A nanobody against a helix, loop and strand of a short chain dehydrogenase

A protein surface rich in small polar side chains and exposed backbone poses a chemical problem: water already satisfies its hydrogen bonds, and a binder must replace those it displaces. The site in this case, on a short chain dehydrogenase from Sordariomycetes, spread such groups across a helix, a loop and a strand, among scattered charges and hydrophobic side chains. All structures and binding effects described here were predicted by a model, and experiments might show otherwise.

Target sequence: MASDKKVVLVTGGNTGLGLEVVKALYASSLPYQIIIGCRTVAKGESAIASLTHQILESTSQLSTVQLDTSQDSSIETAVQDIESRFGRLDVLVNNAGGLHALLPER

Starting nanobody, numbered sequentially rather than by antibody convention: QVQLVESGGGSVQAGGSLRLSCAASGVLSGIFRMGWFRQAPGKQREFVAAIDVSDGTTYYADSVKGRFTITRDNAKNTMYLQMDSLKPEDTAVYYCNAQKFSGRYSHYQYWGQGTQVTVSS

Predicted complex (target, then binder):
Amino acid sequence: MASDKKVVLVTGGNTGLGLEVVKALYASSLPYQIIIGCRTVAKGESAIASLTHQILESTSQLSTVQLDTSQDSSIETAVQDIESRFGRLDVLVNNAGGLHALLPER
Amino acid sequence: QVQLVESGGGSVQAGGSLRLSCAASGVLSGIFRMGWFRQAPGKQREFVAAIDVSDGTTYYADSVKGRFTITRDNAKNTMYLQMDSLKPEDTAVYYCNAQKFSGRYSHYQYWGQGTQVTVSS
């Protein structure tokens, strides 16, 4: 097994409540692969730079995916891409449609 | 692709000293911070110390401040952790860490294999 790290996609994770979820995961003592879904990947880069400056003790990794939650196919494509790149998607935090998560445990 | 190789671990009596080294190789562009974490049996990996590549700013966990010193030799791509006044609580596997920004707006962390530090009372 290549990694014990849970893979979490947070839609709208570059701002607002989504960013607070990302920050809480990043600050956790558990290692996550956190994927910030946002319409503009440059805003994801800004969030990543800020989090890595603020939180030194993190063992988590951060990535951005372009994600337009107004398009059903964009979400499905992003999930497939994440599974291809990281081998799994464990949690989807759908901030754009409300705060809930599915936990596809392996 | 960043490879990190630690050395300098071993056994020492409480109050003693050890110096850990970490040699970095591979694609090193984009590394912005290097550091040390440690993991004792049955515990989660925890932060020990870090150093920013650009300006040499150092950071320490409260539990090691004043006893541990992190330094980096840019010419050799090697980082060091001087550990003084060691306590049994410092017993752990110590991991070298490098943090890198890469294209596609990604933040990656790379880890060495770990080196055992054992401090006996």
């Amino acid at each position: 097994m290549a990694s014990d790290k849970k893979v979490v996609l947070v839609t709208g994770g570059n701002t607002g409540l989504g960013l607070e979820v990302v920050k809480a995961l990043y600050a956790s003592s558990l290692p996550y692969q956190i994927i910030i879904g946002c319409r503009t990947v440059a805003k994801g880069e800004s969030a990543i730079a800020s989090l890595t400056h603020q939180i030194l003790e993190s063992t988590s990794q951060l990535s951005t995916v372009q994600l337009d939650t107004s398009q059903d196919s964009s979400i499905e494509t992003a999930v497939q891409d994440i599974e291809s790149r990281f081998g799994r998607l464990d949690v989807l935090v759908n901030n754009a449609g409300g705060l809930h998560a599915l936990l596809p445990e392996r | 692709q960043v490879q990190l190789v630690e050395s300098g671990g071993g056994s020492v009596q409480a109050g003693g000293s050890l110096r850990l080294s970490c040699a970095a190789s591979g694609v090193l562009s984009g590394i912005f911070r290097m550091g040390w974490f440690r993991q004792a049996p049955g515990k989660q990996r925890e932060f020990v110390a870090a150093i920013d590549v650009s300006d040499g700013t150092t950071y320490y966990a409260d539990s090691v401040k004043g006893r541990f010193t992190i330094t980096r030799d840019n010419a050799k791509n090697t980082m060091y952790l001087q550990m003084d006044s060691l306590k049994p609580e410092d017993t752990a596997v110590y991991y070298c860490n490098a943090q890198k920004f890469s294209g596609r707006y990604s933040h990656y962390q790379y880890w060495g294999q770990g080196t055992q530090v054992t401090v006996s009372s």

At the outset, the binder's CDR3 ran along the target strand, with Y105 and H107 pairing backbone to backbone with target T64 and L62, and Q109 reaching target S58 through Q61. Binder F32, R33 and F101 met the helix around target T52, while binder Y59, F37, F47 and W111 covered the loop from target L56 to T59. Each candidate was made from the best design so far, the incumbent, and compared with it.

The first candidate combined R33->V, Y105->E, H107->N and Y108->L in the binder, and was expected to bind far more weakly. It could not be placed reliably on the target. The substitutions removed side chains that had touched the helix, loop and strand, so no single loss could be blamed. The starting design stayed.

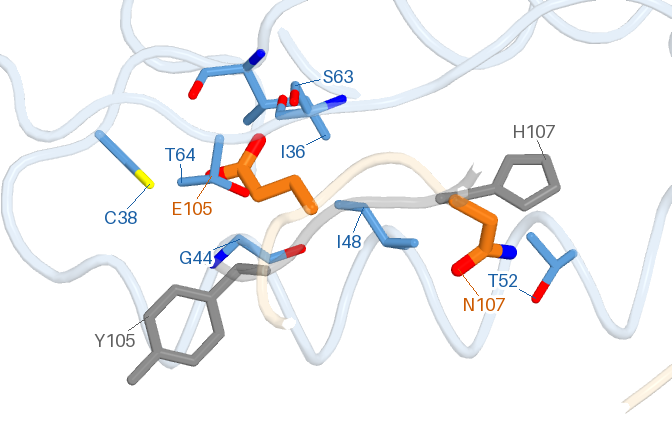
H107->N and Y105->E are laid onto the earlier pose near target I48, T52 and T64, with old side chains gray, new ones orange and target residues blue. The close-ups each come from a single predicted structure, whose polar contacts are dashed; some don't hold up in repeat predictions, and the text doesn't count them.

H107->Q alone was predicted to stabilize the complex and became the incumbent. Histidine had rested against target Y26, T52 and L62. Glutamine kept the T52 contact and the backbone pairing, and its side chain added a hydrogen bond to the backbone of target L62. That bond plausibly outweighed the reduced packing. Nearby, binder Y105 gained contact with target A42, while binder F101 lost target T52.

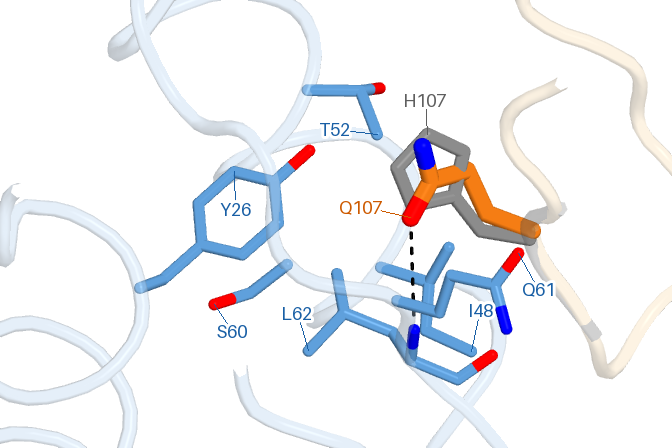
H107->Q is shown among target Y26, T52 and L62.

Together, F32->L, R33->N, Y105->L and S106->F were predicted to destabilize the complex severely and were discarded. Binder F32 and R33 had held target T52, binder Y105 had covered target V41, A42 and E45, and the serine had hydrogen-bonded to target S63 and R85. Phenylalanine could not supply those bonds, but without a dependable pose the cause remained open.

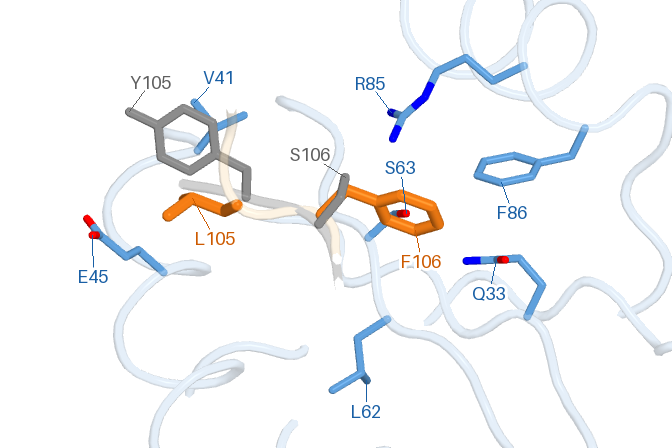
Y105->L and S106->F are laid onto the earlier pose beside target V41, E45, S63 and R85.

S106->D left the predicted stability about the same and was not adopted. Aspartate preserved the hydrogen bond to target S63, lay against that residue, and replaced the hydrogen bond to target R85 with a salt bridge. The cost of stripping water from a carboxylate may have offset the attraction.

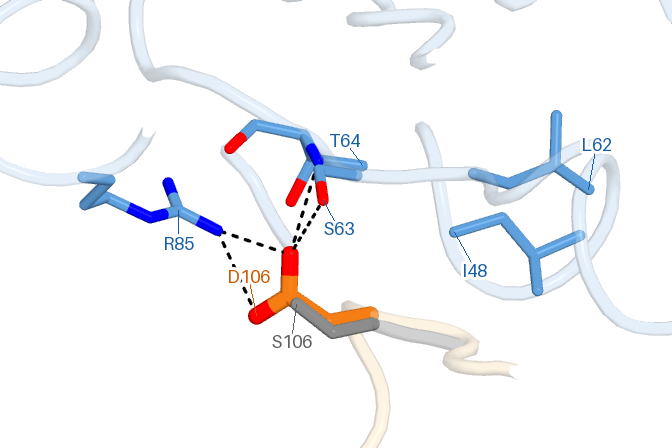
S106->D is shown with target S63, T64 and R85.

With Y59->R, the candidate was expected to be neither a stronger nor a weaker binder, and the incumbent stood. Arginine lay against target L56 as tyrosine had, suggesting that its methylene chain could stand in for the ring. Elsewhere, binder Y105 lost a backbone hydrogen bond to target T64 without evident cost.

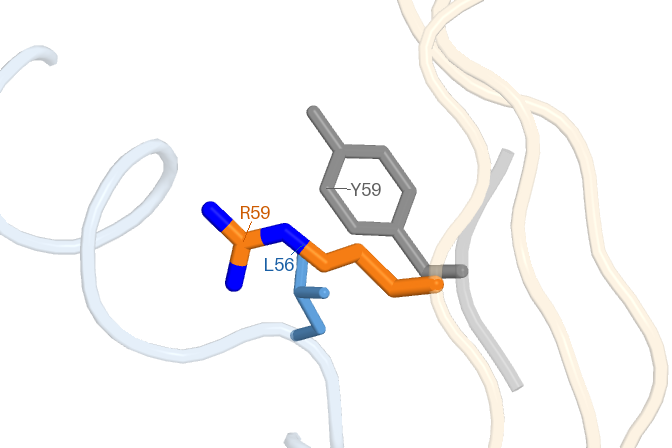
Y59->R is shown beside target L56.

Pairing Y105->G with S106->D gave what was expected to be a stronger binder, and both were carried forward. Glycine gave up tyrosine's packing and its backbone bonds to target T64, and only grazed target E45 and I48. The aspartate now bonded to the T64 backbone while bridging to target R85, although binder R104 also came near that positive charge. Since aspartate alone had been neutral, glycine made the difference in this setting, perhaps by letting the loop bend so that the carboxylate reached the strand.

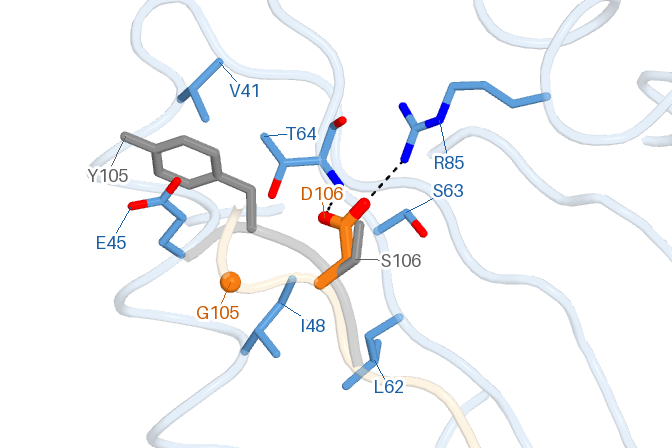
Y105->G and S106->D are shown with target E45, I48, T64 and R85.

F101->Y made no appreciable difference to predicted binding, so phenylalanine remained. In this incumbent the ring again touched target T52, and tyrosine kept that contact while adding a hydrogen bond to the threonine. An exposed hydroxyl often merely trades water for a protein partner, which may explain the even result.

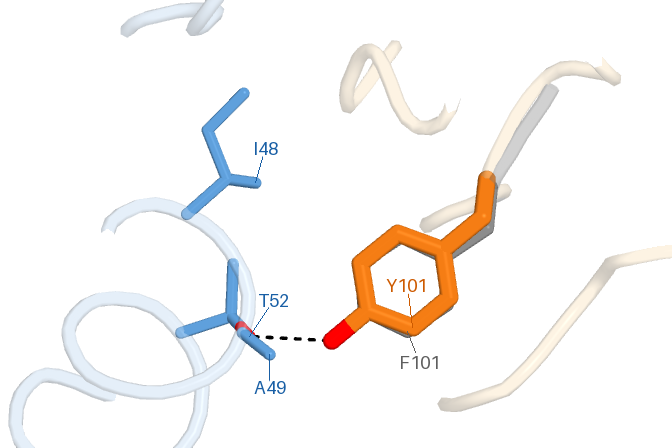
F101->Y is shown near target I48, A49 and T52.

The candidate bearing Y59->L, F101->M, R104->N and D106->S was expected to be a much weaker binder and was set aside. No trustworthy pose emerged. It lacked the rings that had met target L56 and T52, and the charge that had paired with target R85. Binder R104 and D106 had also both bonded to the target T64 backbone, so any relief from removing arginine's charge may have been overwhelmed.

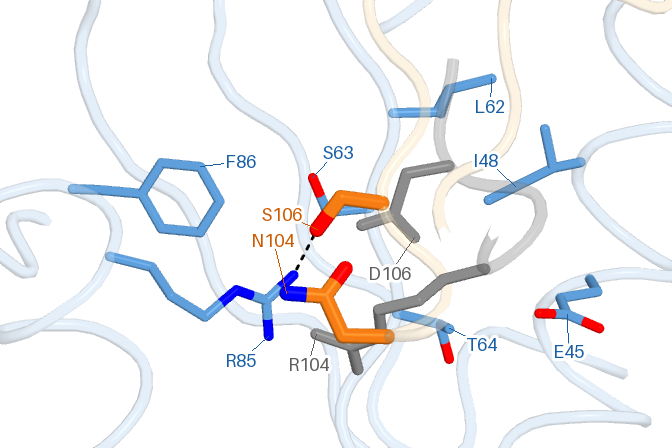
D106->S and R104->N are shown with target S63, T64 and R85.

The single substitution R33->T was predicted to destabilize the complex greatly, and arginine was retained. Its long side chain had hydrogen-bonded to the backbone of target T52 and lain along target L56, whereas threonine made no lasting contact. The pose shifted, moving binder F32 from target T52 to A49 and binder Y59 from target L56 to H53. Arginine therefore appeared to fix the nanobody's position where the helix gave way to the loop.

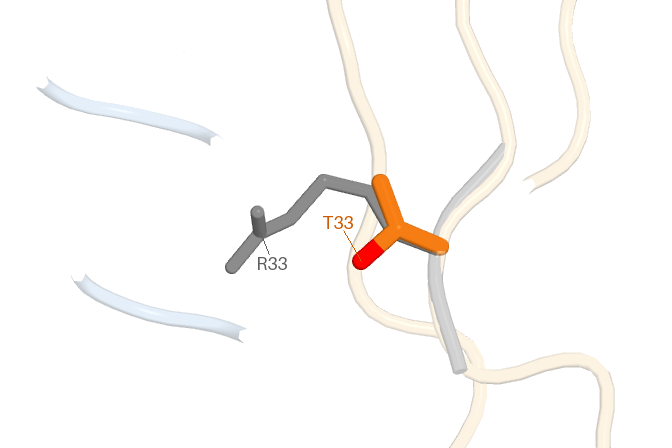
R33->T is shown with the old binder laid onto the new pose and no target residue close enough to draw.

For Y59->V with D106->I, the prediction was a far less stable complex, leaving the incumbent in place. The binding geometry was unresolved. Isoleucine could reproduce neither the salt bridge to target R85 nor the side-chain bond to target T64, and valine offered less reach toward target L56. Either change could have contributed.

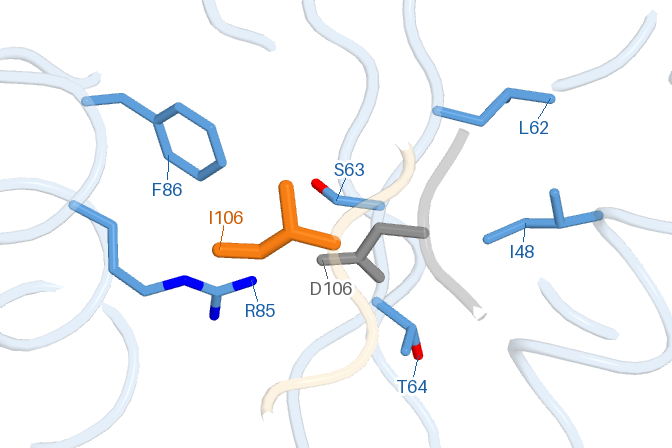
D106->I is shown near target S63, T64 and R85.

R33->K and D106->T together were expected to make a much weaker binder and were rejected. Lysine preserved the positive charge but not the guanidinium group that had bonded to target T52, and threonine stayed polar but offered no charge to target R85. Broad chemical resemblance seemed insufficient at one or both positions, though no reliable pose showed which.

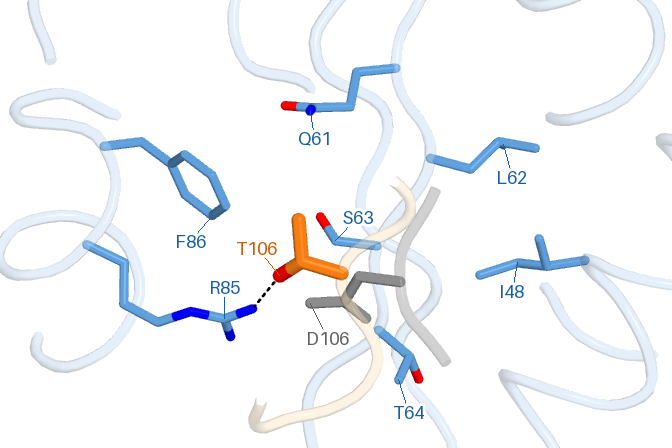
D106->T is shown among target S63, T64, R85 and F86.

Y108->H was predicted neither to stabilize nor to destabilize the complex, and tyrosine was kept. The larger ring had rested on target Q61, which histidine scarcely reached. That packing apparently contributed little.

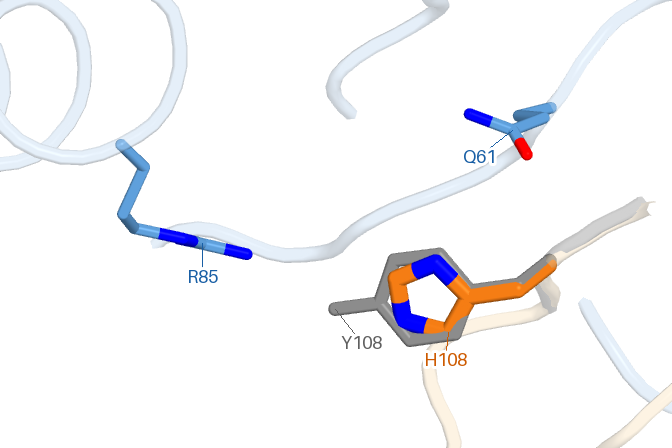
Y108->H is shown with target Q61 and R85.

Combining Y59->I with Q99->M brought a large predicted destabilization, and neither was kept. Isoleucine retained target L56 and added H53, while methionine pressed on target T52 where glutamine had only brushed target Y26 and L56. However, the pose moved, and binder R33, F37 and D106 lost their packing against target L56, T59 and S63, respectively. The new contacts seemed to come at the expense of more useful ones.

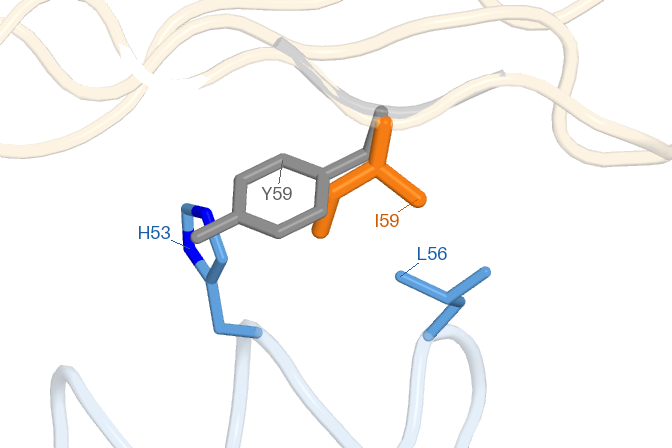
Y59->I is shown near target H53 and L56, with the old binder laid onto the new pose.

A candidate with F32->A, D106->V, Q107->N and Q109->Y was expected to bind far more weakly and went no further. It had no credible pose. Binder D106, Q107 and Q109 had all directed side-chain hydrogen bonds at the target backbone, at T64, L62, and S58 and S60, respectively. Disturbing that row was a likely cause, although alanine also removed the ring that had met target T52.

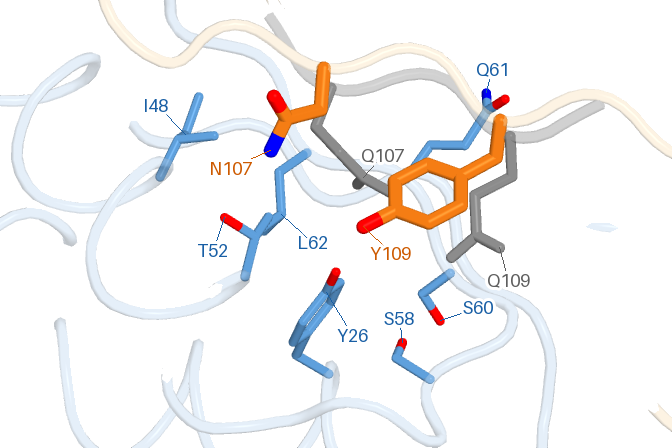
Q107->N and Q109->Y are laid onto the earlier pose near target Y26, S58, S60 and L62.

F32->K, R33->Q, Q99->P and Y108->R were jointly predicted to destabilize the complex sharply, so the incumbent held. The new contacts could not be established. Replacing binder F32 and R33 probably loosened the hold on target T52, and proline may have distorted the base of CDR3, but these effects were inseparable.

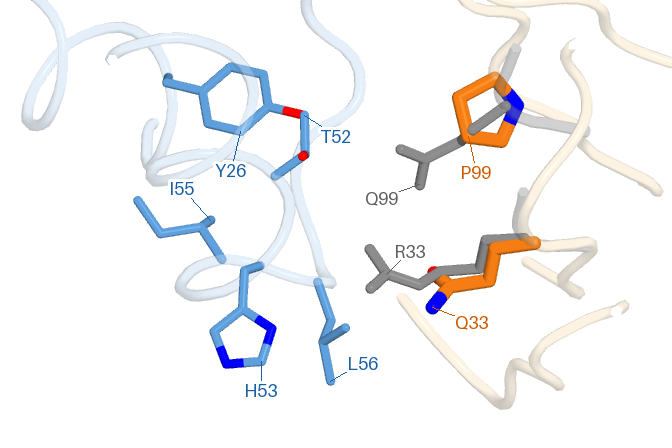
R33->Q and Q99->P are laid onto the earlier pose beside target Y26, T52 and L56.

The set D52->E, F101->Y, G103->S and R104->S was predicted to stabilize the complex and became the incumbent. Binder S104 gave up arginine's bond to target T64 but removed a positive charge near target R85, and binder Y101 hydrogen-bonded to target T52. Binder E52 only skimmed target L56, and binder S103 made no persistent contact. Elsewhere, binder Q107 gained a hydrogen bond to target Y26 and binder W111 reached target M1, while binder F47 left target L56. Relief of repulsion was a reasonable explanation, given that F101->Y alone had been neutral, but no substitution could be credited individually.

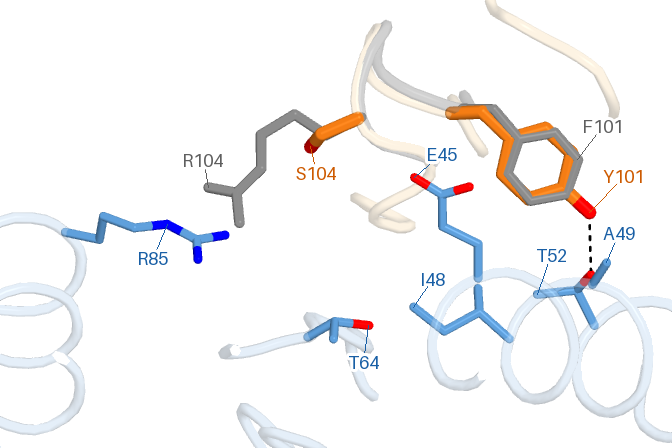
F101->Y and R104->S are shown with target E45, T52, T64 and R85.

With R33->G, Y59->W, S104->E and Y108->P, the nanobody was expected to be a far weaker binder, and the candidate was dropped. Its placement was uncertain. Glycine erased the side chain that had held target T52 and L56, proline may have disrupted CDR3 along the strand, and glutamate may have been repelled by target E45. The effect of tryptophan's bulk was unknown.

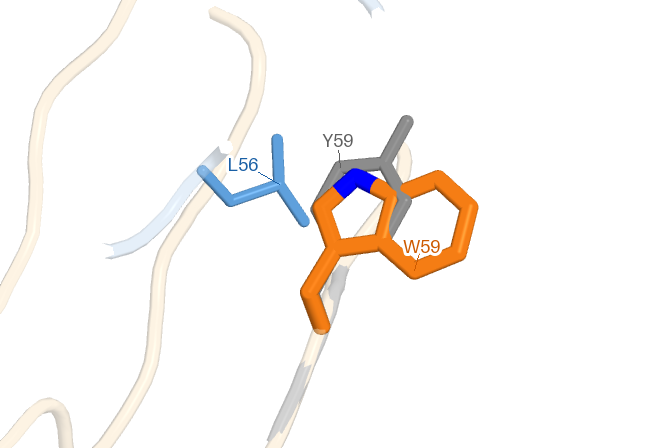
Y59->W is laid onto the earlier pose beside target L56.

The best design overall thus carried D52->E, F101->Y, G103->S, R104->S, Y105->G, S106->D and H107->Q. Its interface was modelled with confidence, and it was expected to be a far stronger binder than the starting nanobody.

Final sequence: QVQLVESGGGSVQAGGSLRLSCAASGVLSGIFRMGWFRQAPGKQREFVAAIEVSDGTTYYADSVKGRFTITRDNAKNTMYLQMDSLKPEDTAVYYCNAQKYSSSGDQYQYWGQGTQVTVSS

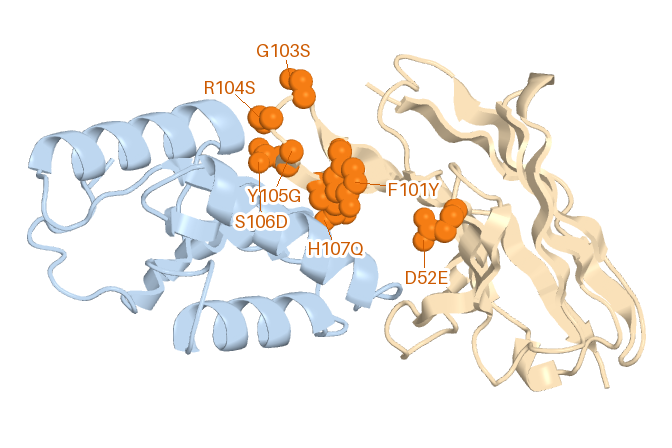
The whole final complex is shown with the target pale blue, the binder pale orange and the side chains that differ from the start as orange spheres.

Taken together, the predictions favored a binder whose side chains hydrogen-bonded to this target's exposed backbone. Arginine at binder position 33, spanning target T52 and L56, was the clearest preference, and every candidate that replaced it fared far worse. Along the strand, the predictions favored glutamine at 107 for target L62, and aspartate at 106 for target T64 and R85 when glycine preceded it. Binder Q109 continued these bonds into the loop, and a small neutral residue at 104 avoided like charge near target R85, although neither was tested alone.

Binder F32, F37, F47, Y59, Y101 and W111 supplied the surrounding packing. There was latitude for arginine at 59, either phenylalanine or tyrosine at 101, and histidine at 108. The changes to avoid were shortening binder R33 and, on evidence from combined substitutions only, placing hydrophobic residues at 106, asparagine at 107, branched aliphatic residues at 59 or proline in CDR3.